A phenylalanine near the C-terminus of the target, a DNA binding protein, offered an aromatic ring at one edge of the binding site. The rest of the site combined a hydrophobic surface, a short loop and several arginines. The starting design was a helical minibinder of 91 residues.

Target: MLARLPNVHYGSHMTTKTVGELVSEAIATEDRSEAWVAEQVGMSPSTLRRRIRRGGDFTAPELMRIAHALHIAPVTLLPDEFLSRSA

Starting design: MKEKANELLRKVLKILQLYVSGFSEEAKKEMKEAEKEMLDLKAEGELDEFEKVLAYVIIRSILSSEYDPEQIERAKEEIEAVKEYLKEVEQ

Backbone model:
């Protein structure tokens, strides 16, 4: 009977996706490929994938270029918990 | 006025310069303190959306980095981005 407490936050109001998850989802939502995005921002596809898998370890210019290539605001690629105080 | 956000980003800029100069562990320690300041400013409503992107991404990037030539080049890109921002807001 392990506690449910460790998992409660993940499904309710708290845990947001990582930058990497947000980037991966944005690429899919905009109907692009990782290879195309990597080309737009000047990195190899393997580097882009690695940074996505590691939680989105991008520089600010890289993230801004990704957002611009996808025609979205860069701030939407930050974890929701950081962007807004849900208050 | 964005005086508090500008002060944070000036600190981040100096920390980045320390990082690329070879003092990566010292830079990471100072970046942990900058992260605390960033969170305080966010809580006070002192960071706009662009400032959130710059500060959050740069601070997290350095704190999670391994010090190697690729990361040094990435830190140099961040330095230029912060300099460009500060030039625009301090005119």
């Amino acid at each position: 009977m392990l506690a449910r407490l460790p998992n409660v936050h993940y499904g309710s109001h708290m845990t947001t996706k990582t930058v990497g998850e947000l980037v991966s989802e944005a690429i899919a939502t905009e109907d692009r490929s990782e290879a195309w995005v990597a080309e737009q921002v000047g990195m190899s596809p393997s580097t882009l994938r690695r940074r996505i898998r590691r939680g989105g370890d991008f520089t600010a210019p890289e993230l801004m270029r990704i957002a611009h290539a996808l025609h979205i605001a860069p701030v939407t690629l930050l974890p929701d918990e950081f962007l807004s105080r849900s208050a | 006025m964005k005086e508090k956000a500008n002060e944070l980003l000036r600190k981040v800029l100096k920390i980045l310069q320390l990082y690329v100069s070879g003092f990566s562990e010292e830079a990471k320690k100072e970046m942990k303190e900058a992260e605390k300041e960033m969170l305080d400013l966010k809580a006070e409503g002192e960071l706009d959306e662009f400032e959130k992107v710059l500060a959050y991404v740069i601070i997290r990037s350095i704190l999670s980095s391994e010090y190697d030539p690729e990361q040094i080049e990435r830190a140099k890109e961040e330095i230029e981005a912060v300099k460009e921002y500060l030039k625009e807001v301090e005119q």

All structures and binding effects were predicted from modelled interfaces, not measured.

Binder helix 2 met that phenylalanine, target Phe82. Helix 3 covered target Met64, Pro74, Val75 and Leu78, while helix 4 ran along target Asp57 to Pro61 and approached Arg50 and Arg51. Each mutant was made from the baseline, the best design up to that point, and compared with it. All mutations refer to the binder.

## Mutant 1: A81F

Next to the baseline, the A81F mutant was predicted to bind worse. Binder Ala81 had touched only target Pro61, whereas the phenylalanine also reached Ala60 and Met64. These added contacts did not explain the loss, and alanine was retained.

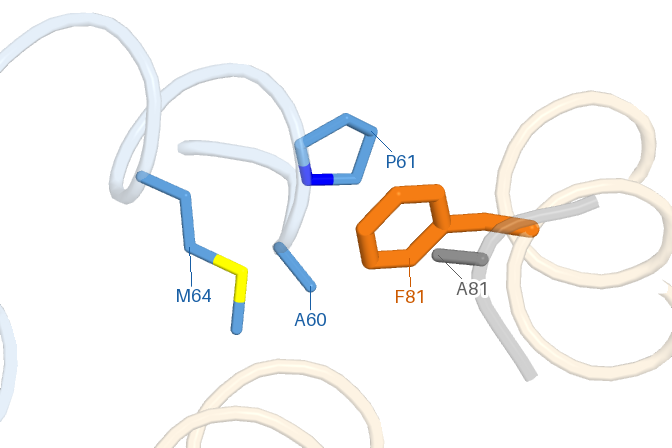
A81F beside target Ala60, Pro61 and Met64, with the old side chain gray, the new one orange and target residues blue. Only one of the repeated predictions is pictured each time, with dashes for its possible hydrogen bonds; the text follows the consensus of the predictions, so the two can differ.

## Mutant 2: F50K, E70Y, A81Y

Together, these mutations were computed to be about neutral for binding. Binder Lys50 still lay against target Met64. Binder Tyr70 traded salt bridges with target Arg50 and Arg51 for a hydrogen bond to Arg51, while binder Tyr81 added target Ala60 to its Pro61 contact. Gains and losses may have cancelled, and the baseline stood.

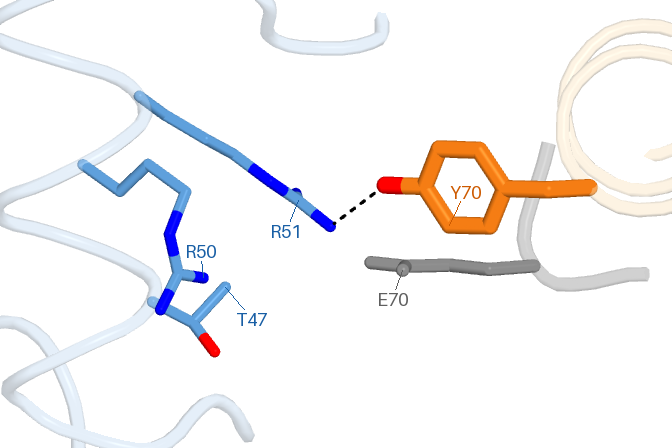
E70Y with target Thr47, Arg50 and Arg51.

## Mutant 3: E49D, E78M

In the model, this pair seemed to hurt binding severely, leaving no reliable complex. Binder Glu49 had rested on target Val75, and binder Glu78 had touched target Thr59 and hydrogen-bonded to the Ala60 backbone. Methionine is poorly suited to such a bond, although the shorter Asp49 could also have contributed.

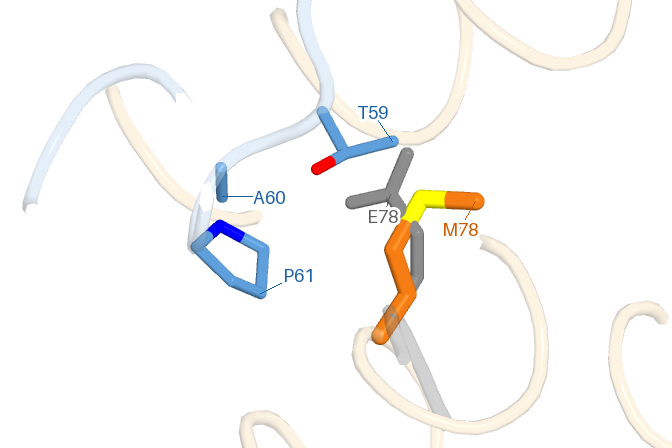
E78M with target Thr59, Ala60 and Pro61.

## Mutant 4: V57Y

The V57Y mutant was predicted to bind far worse than the baseline, and it could not be placed with confidence. Binder Val57 had sat against target Thr59 and Ala60. A rigid ring tipped with a hydroxyl probably could not fit there.

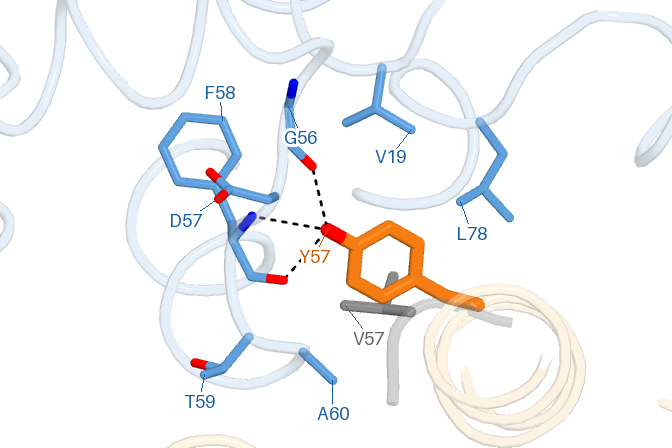
V57Y among target Val19, Phe58, Thr59, Ala60 and Leu78.

## Mutant 5: M38W

M38W weakened predicted binding. Binder Met38 had nestled against target Phe82, but tryptophan only grazed it, and contacts elsewhere with target Pro79, Thr59 and Glu62 were lost. The bulky indole may have shifted the binder, so methionine stayed.

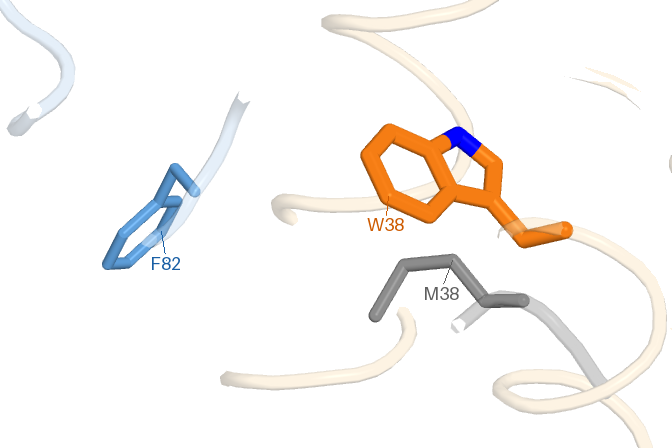
M38W next to target Phe82.

## Mutant 6: V57M, R74K

This pair appeared to help predicted binding greatly. Where valine had met only target Thr59 and Ala60, binder Met57 reached Val19, Phe58, Ala60, Leu63 and Leu78. A flexible, unbranched chain could apparently enter a hydrophobic recess that tyrosine could not.

Binder Lys74 kept the arginine's salt bridge and backbone hydrogen bond with target Asp57 but lost the salt bridge to Glu62. The contacts pointed toward Met57, though neither mutation was tested alone. Both entered the baseline.

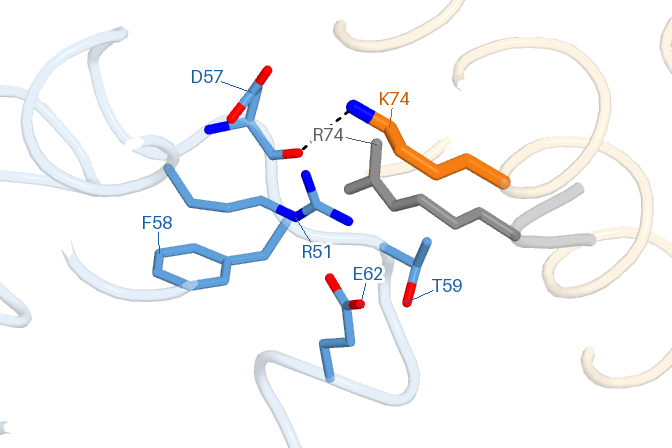
R74K with target Arg51, Asp57, Thr59 and Glu62.

## Mutant 7: L54E

Compared with the new baseline, L54E was expected to bind worse. Both leucine and glutamate at binder position 54 only brushed target Ala60 and Met64, so the contacts explained little. A charge beside this nonpolar surface may have been costly, and leucine was kept.

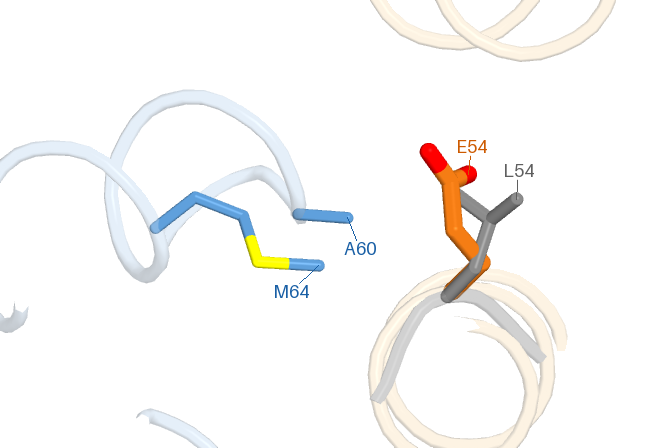
L54E near target Ala60 and Met64.

## Mutant 8: M38R, E70D, E78K

These mutations sharply reduced predicted binding, and no dependable pose emerged. They put a charge beside target Phe82, shortened the acid that had paired with target Arg50 and Arg51, and reversed the charge facing the target Ala60 backbone. Any of these could have been responsible.

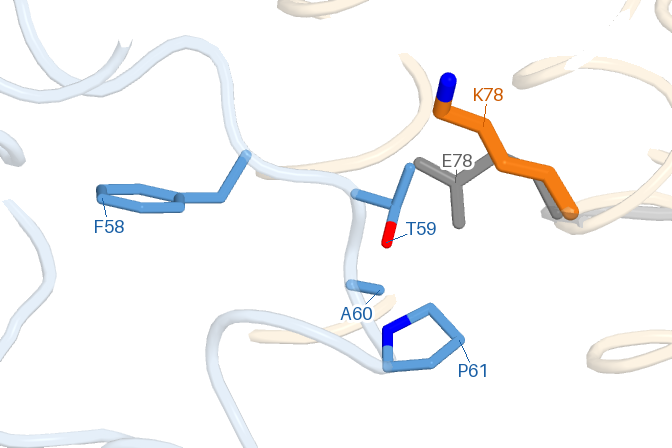
E78K laid onto the baseline pose, with target Phe58, Thr59, Ala60 and Pro61.

## Mutant 9: A81K

A81K seemed very harmful in the calculation, which left the binder's position uncertain. Binder Ala81 had touched target Pro61. Lysine would have brought a positive charge to that nonpolar contact, near target Arg65, where it was possibly repelled.

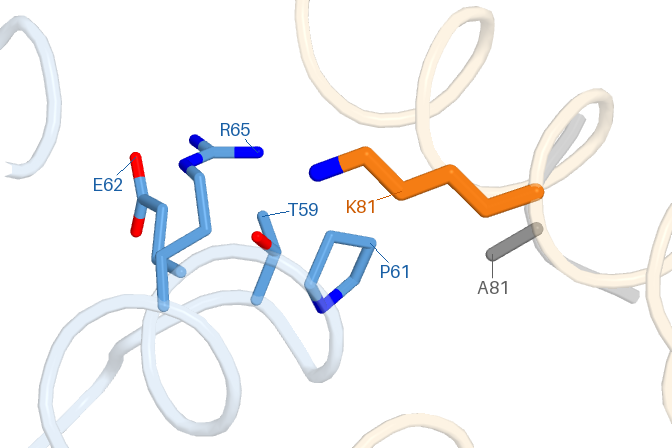
A81K laid onto the baseline pose, with target Thr59, Pro61, Glu62 and Arg65.

## Mutant 10: Y56T, K74E

Against the baseline, this mutant was predicted to bind much worse, with no trustworthy complex. Threonine was probably too small to replace binder Tyr56 across target Leu78, Pro79 and Phe82. Binder Glu74 would also have faced target Asp57 with a like charge in place of a salt bridge.

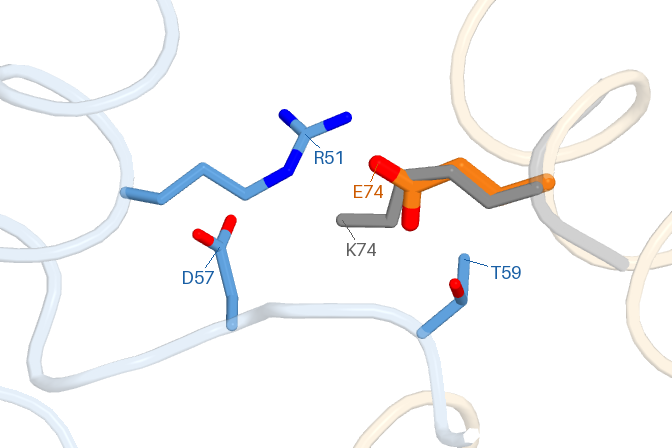
K74E laid onto the baseline pose, with target Arg51, Asp57 and Thr59.

## Mutant 11: K42E, Y56Q, E78R

This combination badly damaged computed binding, and the model found no convincing arrangement. Binder Lys42 had hydrogen-bonded to the backbone of target Phe82 and Ser84, presumably donating to carbonyls as glutamate could not. The mutant also lacked the binder's Tyr56 ring and its Glu78 bond to target Ala60, so the causes were inseparable.

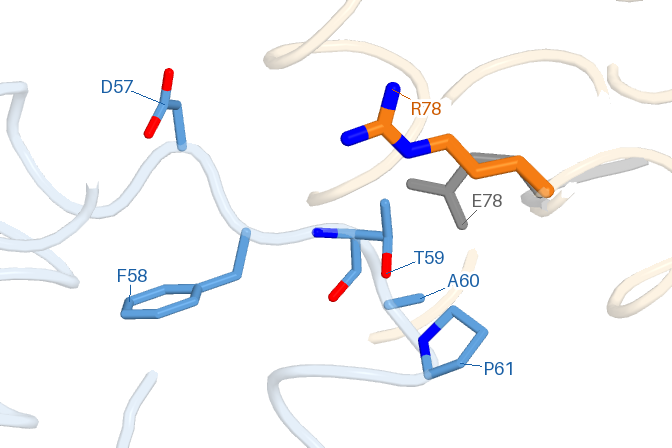
E78R laid onto the baseline pose, with target Asp57, Thr59, Ala60 and Pro61.

## Mutant 12: V53P

V53P appeared to hurt predicted binding severely, and its placement was unresolved. Binder Val53 had packed among target Met64, Pro74, Val75 and Leu78. Proline lacks the amide hydrogen needed within a helix and probably distorted helix 3 at this central contact.

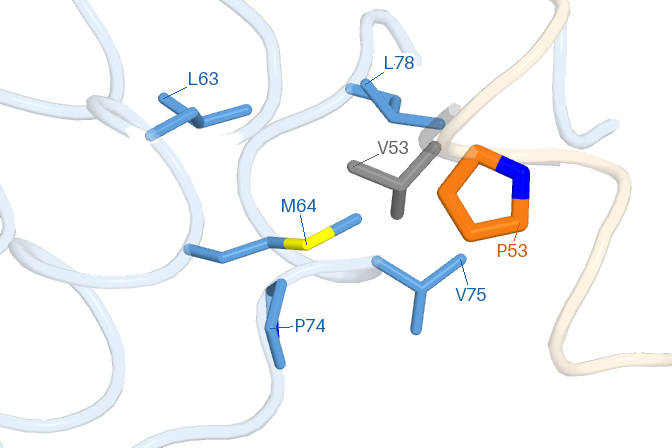
V53P laid onto the baseline pose, with target Met64, Pro74, Val75 and Leu78.

## Mutant 13: A81F

Relative to the current baseline, A81F was predicted to bind better. Binder Phe81 kept alanine's contact with target Pro61 and added Met64, extending the hydrophobic interface, and it was carried forward.

The same mutation had been unfavorable in the starting design. The intervening V57M and R74K may have changed how the ring was seated, a reminder that a mutation's effect can depend on its background.

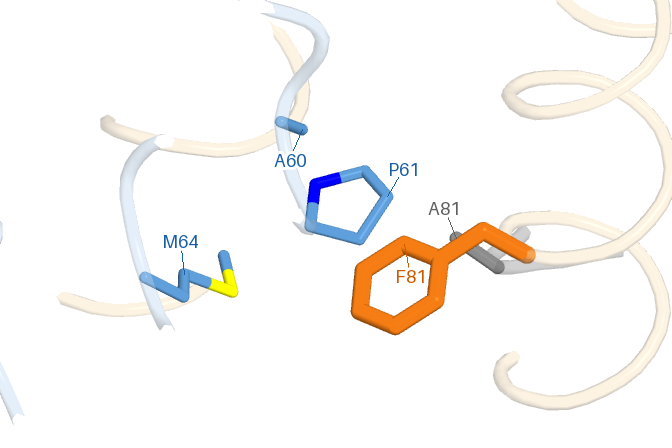
A81F with target Ala60, Pro61 and Met64.

## Mutant 14: F50I, E70L, E77S

These mutations greatly weakened modelled binding. Binder Ile50 still touched target Met64, but binder Leu70 lost the salt bridges to target Arg50 and Arg51 and found no stable replacement. Binder Glu77 had hydrogen-bonded to target Thr59 and rested on Pro61, whereas serine scarcely reached Pro61. The lost polar contacts were the likeliest cause.

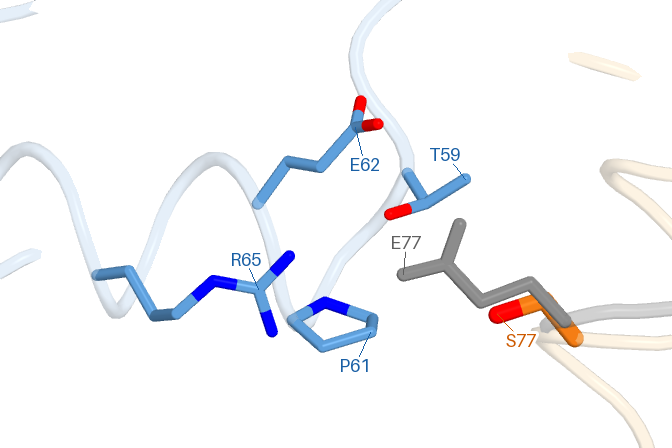
E77S with target Thr59, Pro61, Glu62 and Arg65.

## Mutant 15: M38K

M38K seemed highly damaging to predicted binding and yielded no reliable pose. Lysine resembles methionine in length and flexibility but ends in a charge. The contact of binder position 38 with target Phe82 therefore appeared to favor a nonpolar tip.

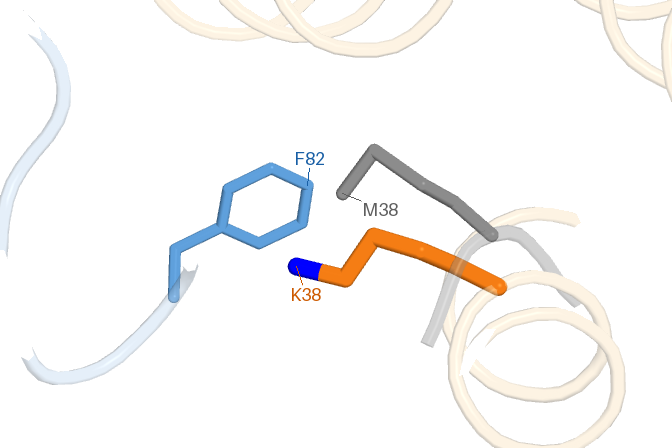
M38K laid onto the baseline pose, beside target Phe82.

## Mutant 16: K52L, E78K

Next to the baseline, this mutant was expected to bind far worse, and it could not be docked confidently. Binder Lys52 had lain against target Phe82, and binder Glu78 had bonded to the target Ala60 backbone. Glu78 probably accepted that hydrogen bond, which lysine could not do, but K52L may have shared the blame.

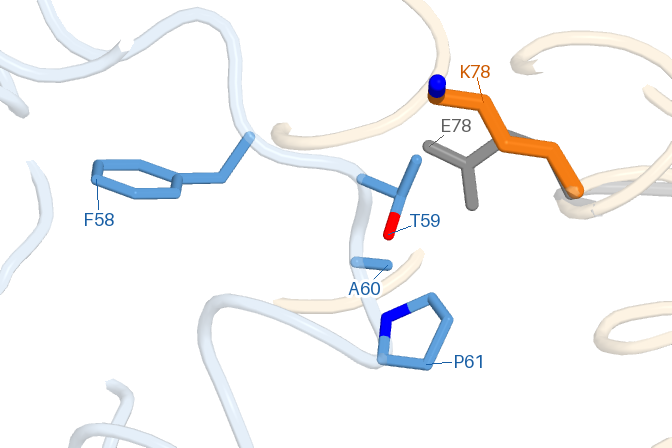
E78K laid onto the baseline pose, with target Phe58, Thr59, Ala60 and Pro61.

## Mutant 17: F50V, A55L, E78N

This set improved predicted binding and became the baseline. Binder Asn78 preserved the contact with target Thr59 and the hydrogen bond to the Ala60 backbone, showing that no negative charge was required there. Binder Val50 largely withdrew from target Met64, and position 55 made no lasting target contact before or after.

Elsewhere, binder Lys52 gained target Val75 and binder Ile58 gained target Ala60. The binder may have settled more snugly, but no single mutation could be credited.

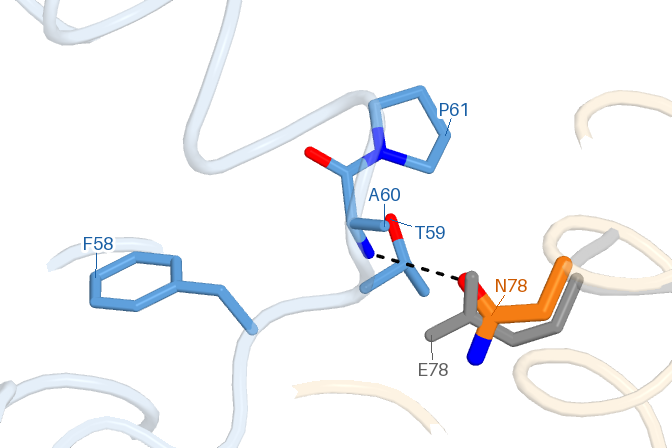
E78N with target Phe58, Thr59, Ala60 and Pro61.

## Mutant 18: M38F, Y85G

In the model, this pair seemed to hurt binding greatly. Unlike methionine, binder Phe38 held no contact with target Phe82, and binder Lys42 and Lys52 lost their packing on that ring too. Binder position 85 had no persistent target contact in either form, although glycine may have destabilized helix 4.

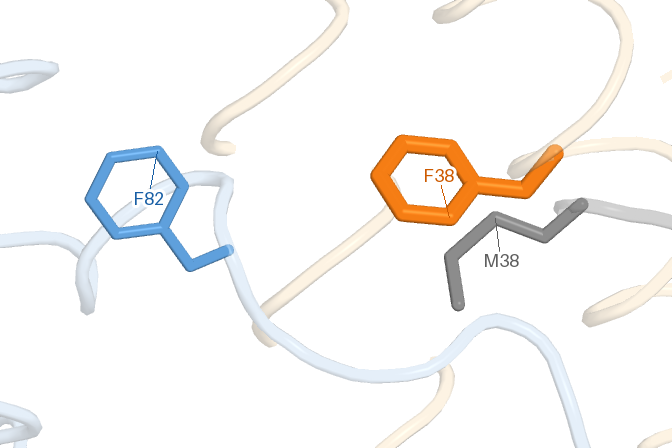
M38F near target Phe82.

## Mutant 19: K52N, F81A

This mutant was predicted to bind worse than the baseline and was not adopted. Binder Lys52 had stretched across target Val75 and Phe82, whereas the shorter asparagine only skimmed Val75 and Leu78. Binder Ala81 kept target Pro61 but gave up Met64. Both mutations plausibly reduced nonpolar packing.

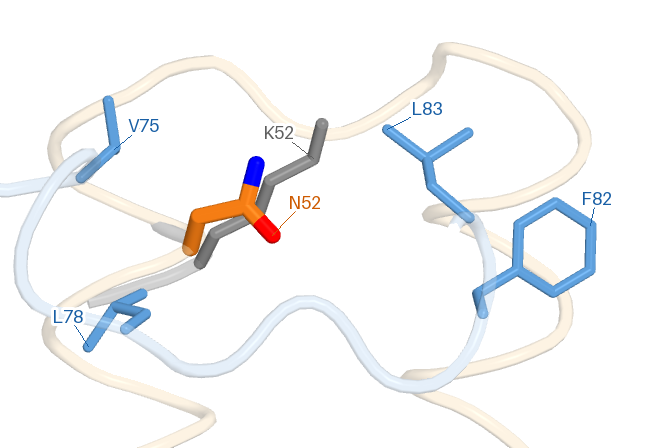
K52N with target Val75, Leu78, Phe82 and Leu83.

## The resulting design

Mutant 17 was the best overall, carrying F50V, A55L, V57M, R74K, E78N and A81F. Its modelled interface was confident, and it was predicted to bind far better than the starting design.

Final design: MKEKANELLRKVLKILQLYVSGFSEEAKKEMKEAEKEMLDLKAEGELDEVEKVLLYMIIRSILSSEYDPEQIEKAKENIEFVKEYLKEVEQ

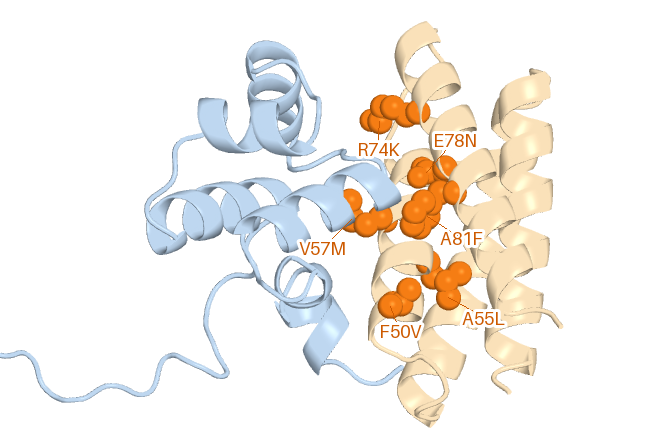
The final complex, with the target pale blue, the binder pale orange and side chains differing from the start as orange spheres.

The predictions favored a hydrophobic center built from binder Val53, Tyr56 and a flexible Met57 reaching toward target Val19 and Leu63. With Met57 and Lys74 present, they also favored Phe81 over target Pro61 and Met64. Around target Phe82, they preferred methionine at binder position 38 and long lysines at 42 and 52.

Along helix 4, the favored designs offered Glu70 to the target's arginines, Lys74 to target Asp57, Glu77 to target Thr59, and a hydrogen-bonding group such as Asn78 to the target Ala60 backbone. These preferences, like those at 42, 52 and 56, rested on combined mutations and were less certain.

The predictions argued against proline at binder position 53, tyrosine at 57, glutamate at 54, lysine at 81, and charged or aromatic side chains at 38. Every mutant with a positive charge at 78 also fared poorly.